An alanine on one of the target's helices, tucked beneath two of the antibody's aromatic rings, is the landmark of this site. The target is a SAV-6107-like HEPN domain-containing protein from Actinomycetota, and the binder is an antibody Fv with chains VH and VL. All structures and effects on binding here are computed predictions, not measurements.

The target sequence: MTTGNAIETKVVVDAHRLLDQAIRIADDGDLVADRAERYRLYYLAALRTAGAALAVLESRRRAPRGQRNAWVRLGAQGSTAPESGVERFADFFAAHSVVRQRIETGLVHDVEQAAVARLRVGLTDFIATTESILADYEQGKASSESRTA

The starting design: VH: DVQLQESGPSLVKPSQTLSLTCSVTGDSLTDILRSWIRKFPGNRLEYMGFVFDEVLKFYNPSLKSRISITRDTSKNQYYLDLNSVTTEDTATYYCANRPVSYWGQGTLVTVSA VL: DIVLTQSPATLSVTPGNSVSLSCRASQSVSIALHWYQQKSHESPRLLIKYASTLESGIPSRFSGSGSGTDFTLSINSVETEDFGMYFCQQRDQFPYTFGGGTKLEIK

Predicted complex (target, then binder):
């Protein structure tokens, strides 16, 4: 098995697939006029981006058993590996998930354009950060001299 | 290093609006959750709400739309307004960064006739 | 709202001994459970995030464990500076909620 800093081909393939999906979903969202649907698509793209980041990060540090909330998982990884820069995205998208939940339950039928725009900007930044994480992983880089718990 | 400092009146009459300011140094207000938390007599803590910018605002339903959190990035400040206060709103009020990573020192506000 | 129940309400300990503080959630919060310390006349400070991750600058005698509904904060070899209030907080579901606190005091 791998020795912490080793590259796993499956991790790279899975992360690239998820990032490609995220980018495609974000591009599709840019073409949608309905603000609630744009918001849903951007949030879905963020979840795919989180999946890509977690594929790399959790290959070195296992996820807690039974944890399904991507933002909690991402926050935990960012807390133990702050150089990854993902903790702030966990906070950001967890806040947006509250709006998403209200849309799903029918409590909110429309979303302010500013909220959609803010989510899209955050998504762009998160994709860029995740691309950096994957690029560093592909070059055999790891957390500095830190060890995972 | 991030510092947060609450300021505002220490005494407010019932039915008035409680207005507090949080001044932030050592941190940017962009892309960071800004929160208000209060601690009642008896050590009970209540998360009042948070805001990103003026765009994402979420308030504890317990406050029944009496609460407003706003900010002024040019002054590196954000604000709490709590309308129609009663003596049950007597508490120490804290501002906090992110959900609750960094806390201000707190300011005691007494609601009394 | 998710209710967090902390026990015991007060814990008396002699410095040098070890203690454990309990926090129980009314429903699963997975690992979205955080611990704070508040000493007399001070503001709270974050000790543990995500159930078990030590915040930067916090002494290693503090540790956290648990997931789901049952969580523990442990202090190995309590020091005199550790006395005060301890609160748990969940951030799994808004509104975020706090436990009622445990007072750690000198025996």
């Amino acid at each position: 098995m791998t020795t912490g800093n080793a590259i796993e081909t499956k991790v790279v393939v899975d992360a690239h697939r998820l990032l490609d999906q995220a980018i495609r979903i974000a591009d599709d969202g840019d073409l949608v006029a309905d603000r609630a649907e744009r918001y849903r698509l951007y949030y879905l793209a963020a979840l795919r981006t989180a999946g890509a980041a977690l594929a790399v990060l959790e290959s070195r540090r296992r996820a807690p058993r039974g944890q399904r909330n991507a933002w909690v998982r991402l926050g935990a990884q960012g807390s133990t590996a702050p150089e990854s820069g993902v903790e702030r995205f966990a906070d950001f998208f967890a806040a947006h998930s509250v709006v998403r939940q209200r849309i799903e339950t029918g409590l909110v039928h429309d979303v302010e354009q500013a909220a959609v725009a803010r989510l899209r900007v955050g998504l762009t930044d998160f994709i860029a950060t995740t691309e950096s994480i994957l690029a560093d992983y592909e070059q055999g880089k790891a957390s500095s001299e830190s060890r995972t718990a | 290093d991030v510092q947060l400092q609450e300021s505002g009146p220490s005494l407010v009459k019932p039915s008035q609006t409680l207005s507090l300011t949080c001044s932030v140094t050592g941190d940017s207000l962009t892309d960071i959750l800004r929160s208000w938390i209060r601690k009642f007599p008896g050590n009970r803590l209540e998360y009042m709400g948070f805001v990103f910018d003026e765009v994402l605002k979420f308030y504890n339903p317990s406050l029944k739309s009496r609460i407003s959190i706003t900010r002024d990035t040019s002054k590196n400040q954000y604000y709490l307004d709590l309308n129609s206060v009663t003596t049950e709103d007597t508490a120490t009020y804290y501002c906090a960064n992110r959900p609750v990573s960094y806390w201000g020192q707190g300011t005691l506000v007494t609601v009394s006739a | 709202d998710i209710v967090l129940t902390q026990s015991p309400a007060t814990l008396s300990v002699t410095p040098g001994n070890s203690v454990s503080l309990s926090c129980r959630a009314s429903q699963s919060v997975s690992i979205a459970l955080h611990w704070y310390q508040q000493k007399s006349h001070e503001s709270p400070r974050l000790l543990i995030k995500y159930a078990s991750t030590l915040e930067s600058g916090i002494p290693s005698r503090f540790s956290g464990s648990g997931s789901g509904t049952d969580f523990t904060l442990s202090i190995n070899s309590v020091e005199t500076e550790d006395f005060g209030m301890y609160f748990c907080q969940q951030r799994d579901q808004f509104p975020y909620t706090f436990g009622g606190g445990t007072k750690l005091e000198i025996k």

Residues are numbered sequentially along each chain, not by an antibody scheme. That alanine is target Ala95, covered by VH Phe50 and Phe52. VL meets the helical stretch from target Val72 to Ser79 and the loop holding Pro64 and Gln67. The starting design is the current lead until a variant displaces it.

Is VH Asp31Gly + VL Ala32Pro + VL Tyr50Phe predicted to improve on the current lead? No, it is a large step backward. In the lead, VL Tyr50 lies across target Val72, Gly75, Ala76 and Ser79, VL Ala32 rests on Val72, and VH Asp31 grazes target Arg118. The variant has no reliable placement. Proline may strain its loop, but the three substitutions cannot be separated.

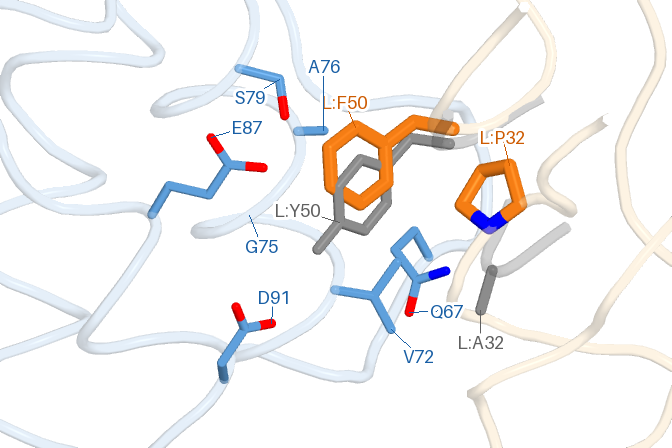
VL Tyr50Phe + Ala32Pro overlaid on the earlier pose near target Val72, Gly75, Ala76 and Ser79, with old side chains gray, new ones orange and target residues blue. Here and below, any dashes link polar atoms that lie close in one sampled model; the discussion ignores those that don't recur across predictions.

How does VH Asp31Leu + VH Arg98Leu + VH Pro99Thr + VL Tyr50His alter the modelled interaction? It diminishes it greatly. VH Pro99 originally presses against target Asp91, with VH Arg98 hovering near Glu87 and Asp91. Removing a positive charge beside these acids could be costly, as could shrinking the VL ring, but no dependable pose emerges to show which matters.

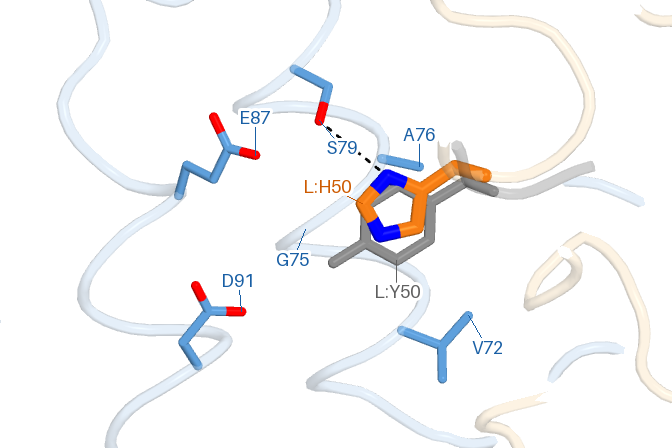
VL Tyr50His beside target Val72, Gly75, Ala76 and Ser79.

Would you agree that VH Leu56Tyr should bind better than the current lead? You should disagree, as it is predicted to bind worse. The leucine sits against target His96, whereas the tyrosine variant cannot be placed with confidence. This lone substitution suggests that a long, rigid ring fits the spot poorly.

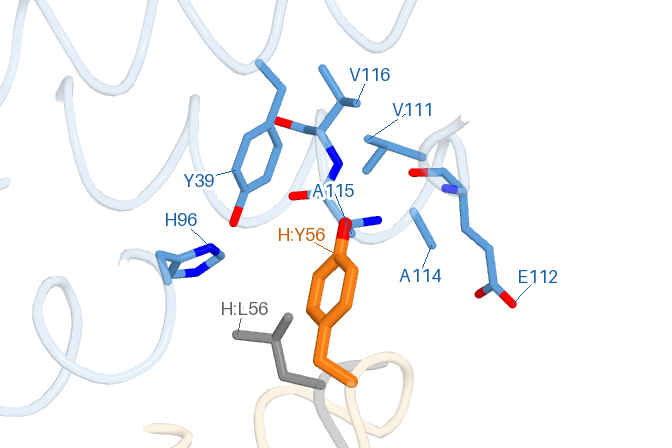
VH Leu56Tyr overlaid on the earlier pose near target His96, Ala114 and Ala115.

Does VH Asp31Gln + VH Leu56Gln + VL Tyr50Val + VL Thr53Asn offer a predicted improvement? No, it falls far behind, and its position on the target is uncertain. Polar glutamine replaces the leucine against target His96, valine replaces the broad VL ring, and asparagine replaces the threonine touching target Ser79. Poorer packing at several places is a plausible cause.

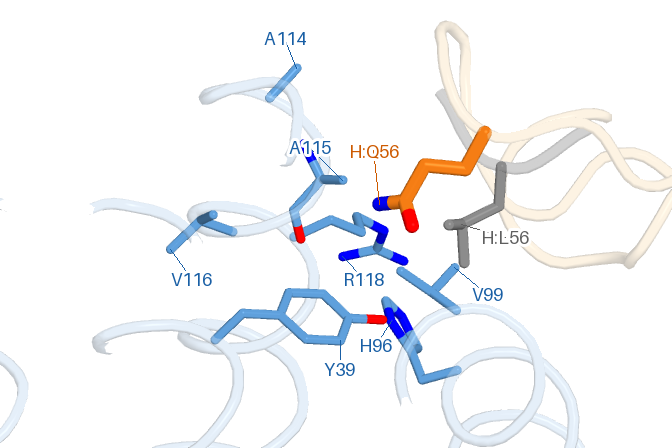
VH Leu56Gln overlaid on the earlier pose near target His96, Val99 and Ala115.

What does VH Leu33Trp + VH Leu56Ile + VL Ser30Asp do to the computed interaction? It enhances it, and the variant becomes the current lead. Where VH Leu33 only brushes target Ala95, tryptophan covers Ala94 and Ala95 and hydrogen-bonds to the backbone of Asp91. VH Ile56 keeps target His96 and adds Ala95 and Val99. VL Asp30 lies against target Gln67 without the serine's hydrogen bond. Fuller nonpolar coverage probably helps, though no substitution can claim the credit alone.

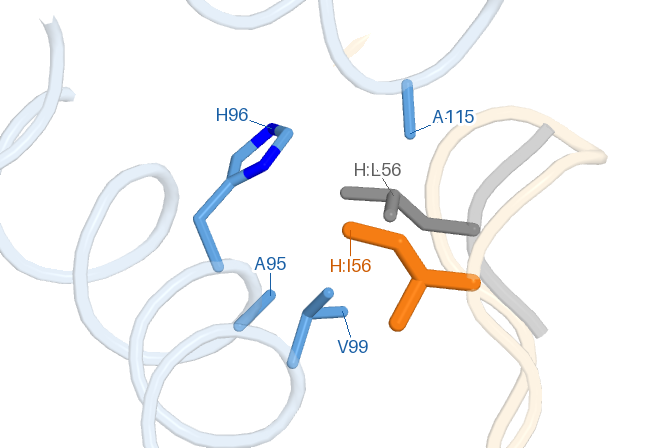
VH Leu56Ile among target Ala95, His96, Val99 and Ala115.

Suppose someone expects VH Asp31Glu + VH Phe50Tyr + VH Pro99Thr + VL Ala32Gly to bind better. Do you agree? The prediction disagrees, rating it far worse. In the lead, VH Pro99 meets target Asp91, VL Ala32 meets Val72, and VH Asp31 and Phe50 make only glancing contact. With no trustworthy pose for the variant, the contacts cannot identify the cause.

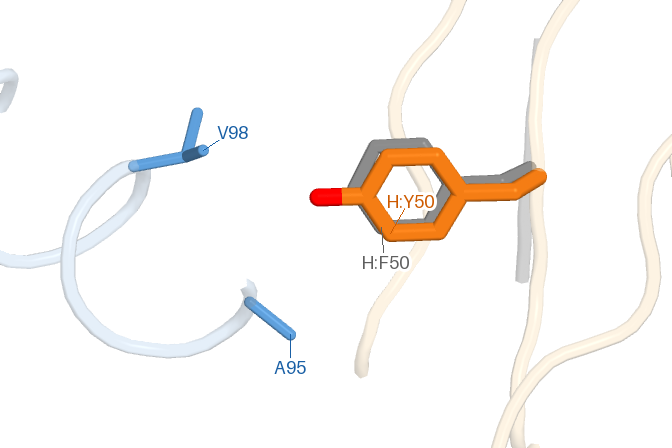
VH Phe50Tyr overlaid on the earlier pose near target Ala95 and Val98.

Is VH Trp33Tyr + VH Asp53Asn + VL Asp30Thr modelled as an advance? No, it is a major setback, with no settled pose. It gives up the indole over target Ala94 and Ala95, the charge that pairs VH Asp53 with target Arg118, and the aspartate against target Gln67. Asparagine has aspartate's shape but cannot form a salt bridge, which may be part of the cost.

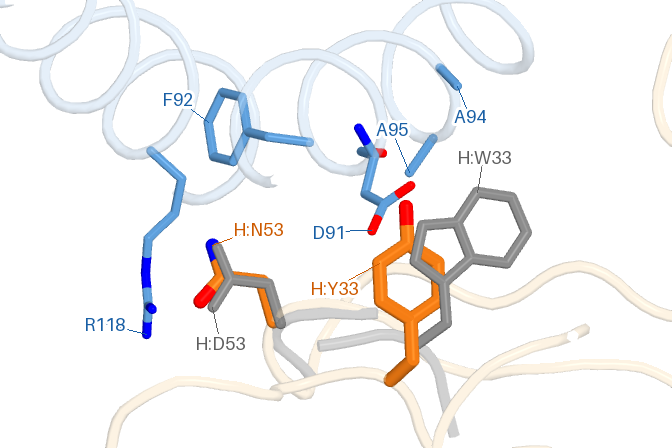
VH Trp33Tyr + Asp53Asn overlaid on the earlier pose near target Asp91, Ala94, Ala95 and Arg118.

How is VL Ile31Val predicted to change the interaction? It enhances it greatly, and this variant is now the current lead. The isoleucine leans on target Gln67, while valine, one carbon smaller, settles against Pro64. Elsewhere, VH Asp53 and Lys57 gain backbone hydrogen bonds with target Arg118 and Arg102 respectively, and VH Val55 reaches Arg118. VH Trp33 loses its hydrogen bond and its contact with target Ala94, and VH Phe58 eases off Arg102. The smaller side chain seems to let the whole Fv seat differently.

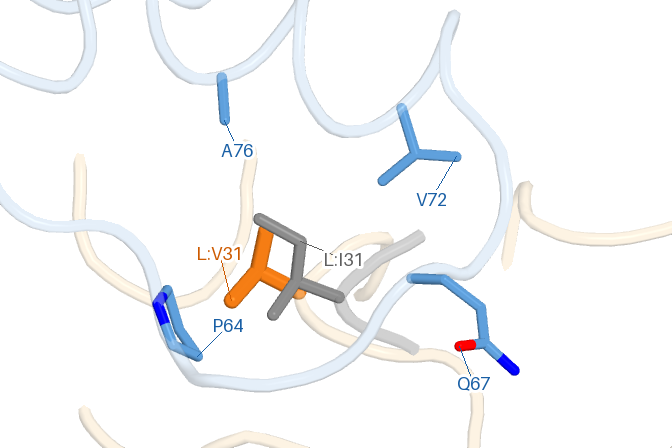
VL Ile31Val near target Pro64, Gln67, Val72 and Ala76.

Would you back the claim that VH Pro99Asp + VL Tyr50Ser + VL Arg91Asn binds better? The prediction is that it binds worse. VH Asp99 loses the proline's contact with target Asp91, perhaps through repulsion between acids. VL Ser50 only skims target Gln67 and Val72, where tyrosine covers Gly75, Ala76 and Ser79, and VL Asn91 loses a faint touch on Val72. The binder shifts, and its new VH contacts apparently fail to compensate.

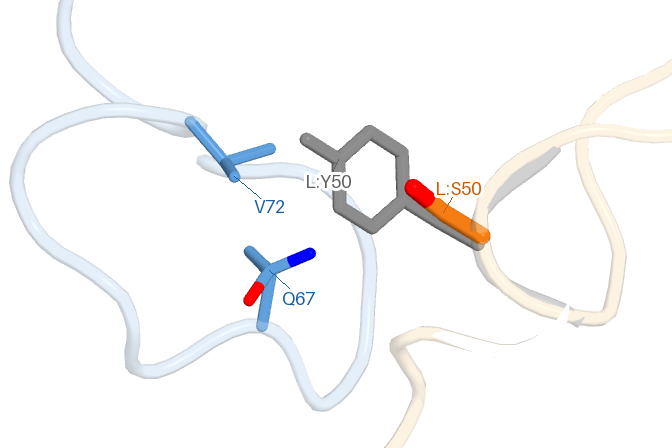
VL Tyr50Ser near target Gln67 and Val72, with the old binder overlaid on the new pose.

Should VH Asp53Gly + VL Ala32Arg + VL Ser52Thr + VL Phe94Trp be expected to beat the current lead? No, it does far worse and finds no convincing pose. Glycine cannot keep the salt bridge to target Arg118. Larger side chains may also crowd target Val72 and Val98, which VL Ala32 and Phe94 respectively touch. VL Ser52 has no lasting contact to lose.

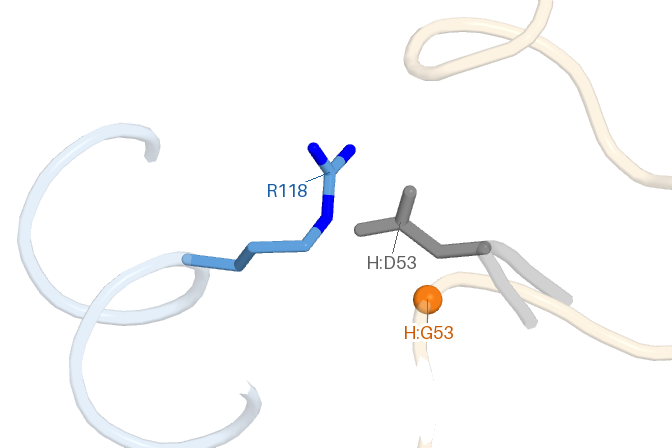
VH Asp53Gly beside target Arg118.

What effect does VH Glu54Gly + VH Lys57Thr + VL Asp92Phe have on the predicted interaction? It diminishes it sharply. VH position 54 loses its salt bridge to target Arg118, and position 57 its backbone hydrogen bond with Arg102. VL Phe92 trades a backbone hydrogen bond with target Asn69 for packing against Asn69 and Val72. The pose moves, and VH Trp33 leaves target Ala95, so the added nonpolar contact may come at the expense of the overall fit.

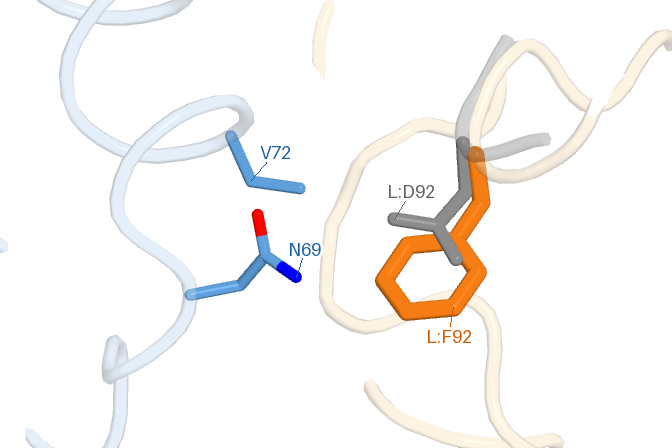
VL Asp92Phe near target Asn69 and Val72, with the old binder overlaid on the new pose.

Do you agree that VH Leu29Ile + VH Glu54Gly + VH Phe58Tyr + VL Ala32Gly is the better binder? The prediction agrees, making it the current lead. VH Tyr58 rests on target Val98, whereas phenylalanine only grazes Arg102. VH Phe50 also reaches Val98, and target Arg68 gains a backbone hydrogen bond with VL Ser28 and a salt bridge with VL Asp92. These gains seem to outweigh the lost VH Glu54 salt bridge and the lighter touch of VL Gly32 on target Val72. VH position 29 stays out of contact. Both glycines appear in earlier losing variants, so a losing combination need not condemn each member.

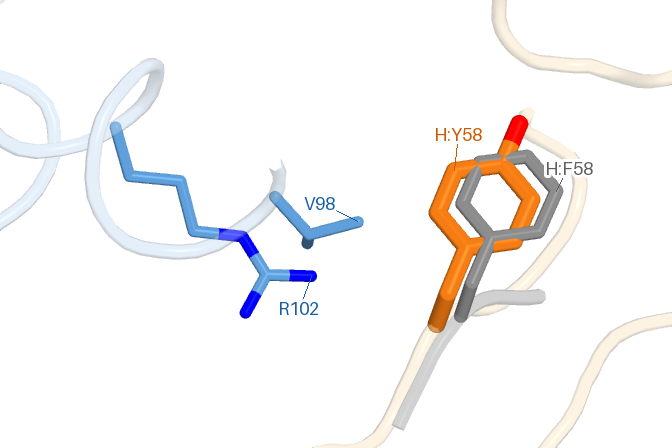
VH Phe58Tyr near target Val98 and Arg102.

Is VL Tyr50Phe a predicted improvement? No, it is roughly equal, and tyrosine stays. Both rings cover target Val72, Gly75, Ala76 and Ser79, suggesting that the ring matters more than its hydroxyl. VL Arg91 gains a salt bridge to target Asp91, while VL Asp30 loses one to Arg68 and VL Thr53 loses its hydrogen bond to Ser79.

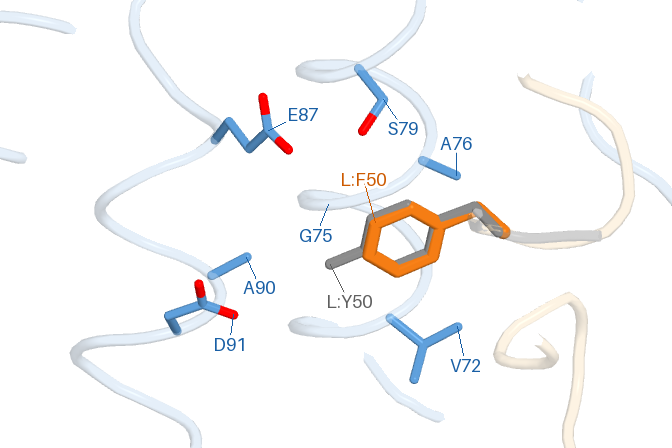
VL Tyr50Phe against target Val72, Gly75, Ala76 and Ser79.

How does VH Tyr58Gly + VL Asp30Ser + VL Val31Ile affect the modelled interaction? It diminishes it, so the lead stands. VH Gly58 scarcely reaches target Val98. VL Ser30 keeps target Gln67 but lacks the aspartate's salt bridge to Arg68 and its hydrogen bonds to the backbone of Arg68 and Asn69. VL Ile31 touches target Pro64 and Gln67 but loses valine's backbone hydrogen bond with Gln67. Each loss may contribute.

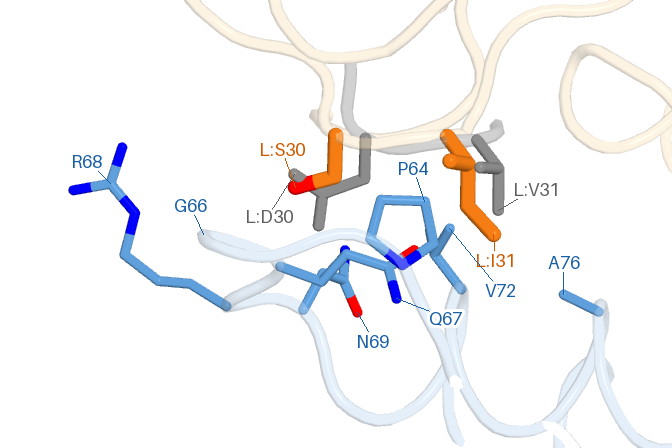
VL Asp30Ser + Val31Ile beside target Pro64, Gln67, Arg68 and Asn69.

The best design overall carries VH Leu29Ile + Leu33Trp + Glu54Gly + Leu56Ile + Phe58Tyr and VL Ser30Asp + Ile31Val + Ala32Gly. It is predicted to bind far better than the start, with a confidently modelled interface.

Its sequence: VH: DVQLQESGPSLVKPSQTLSLTCSVTGDSITDIWRSWIRKFPGNRLEYMGFVFDGVIKYYNPSLKSRISITRDTSKNQYYLDLNSVTTEDTATYYCANRPVSYWGQGTLVTVSA VL: DIVLTQSPATLSVTPGNSVSLSCRASQSVDVGLHWYQQKSHESPRLLIKYASTLESGIPSRFSGSGSGTDFTLSINSVETEDFGMYFCQQRDQFPYTFGGGTKLEIK

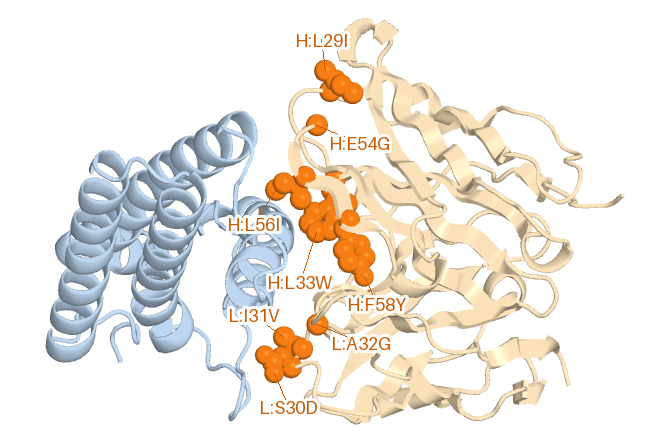
The whole final complex, with the target pale blue, the binder pale orange and side chains that differ from the start as orange spheres.

What, then, does this target want? The predictions favor nonpolar cover for target Ala95, His96, Val98 and Val99, supplied by aromatic rings at VH 33, 50, 52 and 58 and VL 94, with isoleucine at VH 56. They favor another ring, tyrosine or phenylalanine, at VL 50 over target Val72 to Ser79. Compact valine at VL 31, beside target Pro64, is the clearest single gain.

Around this packing, the favored design pairs opposite charges: VH Asp53 with target Arg118, VL Asp30 and Asp92 with target Arg68, VH Arg98 with target Asp91, and VL Lys49 with target Glu87. The predictions argue against tyrosine at VH 56 and isoleucine at VL 31. Less certainly, because these changes come only in groups, they discourage shrinking the rings at VL 50 and VH 58, removing those aspartates, replacing VH Pro99, or putting proline or arginine at VL 32.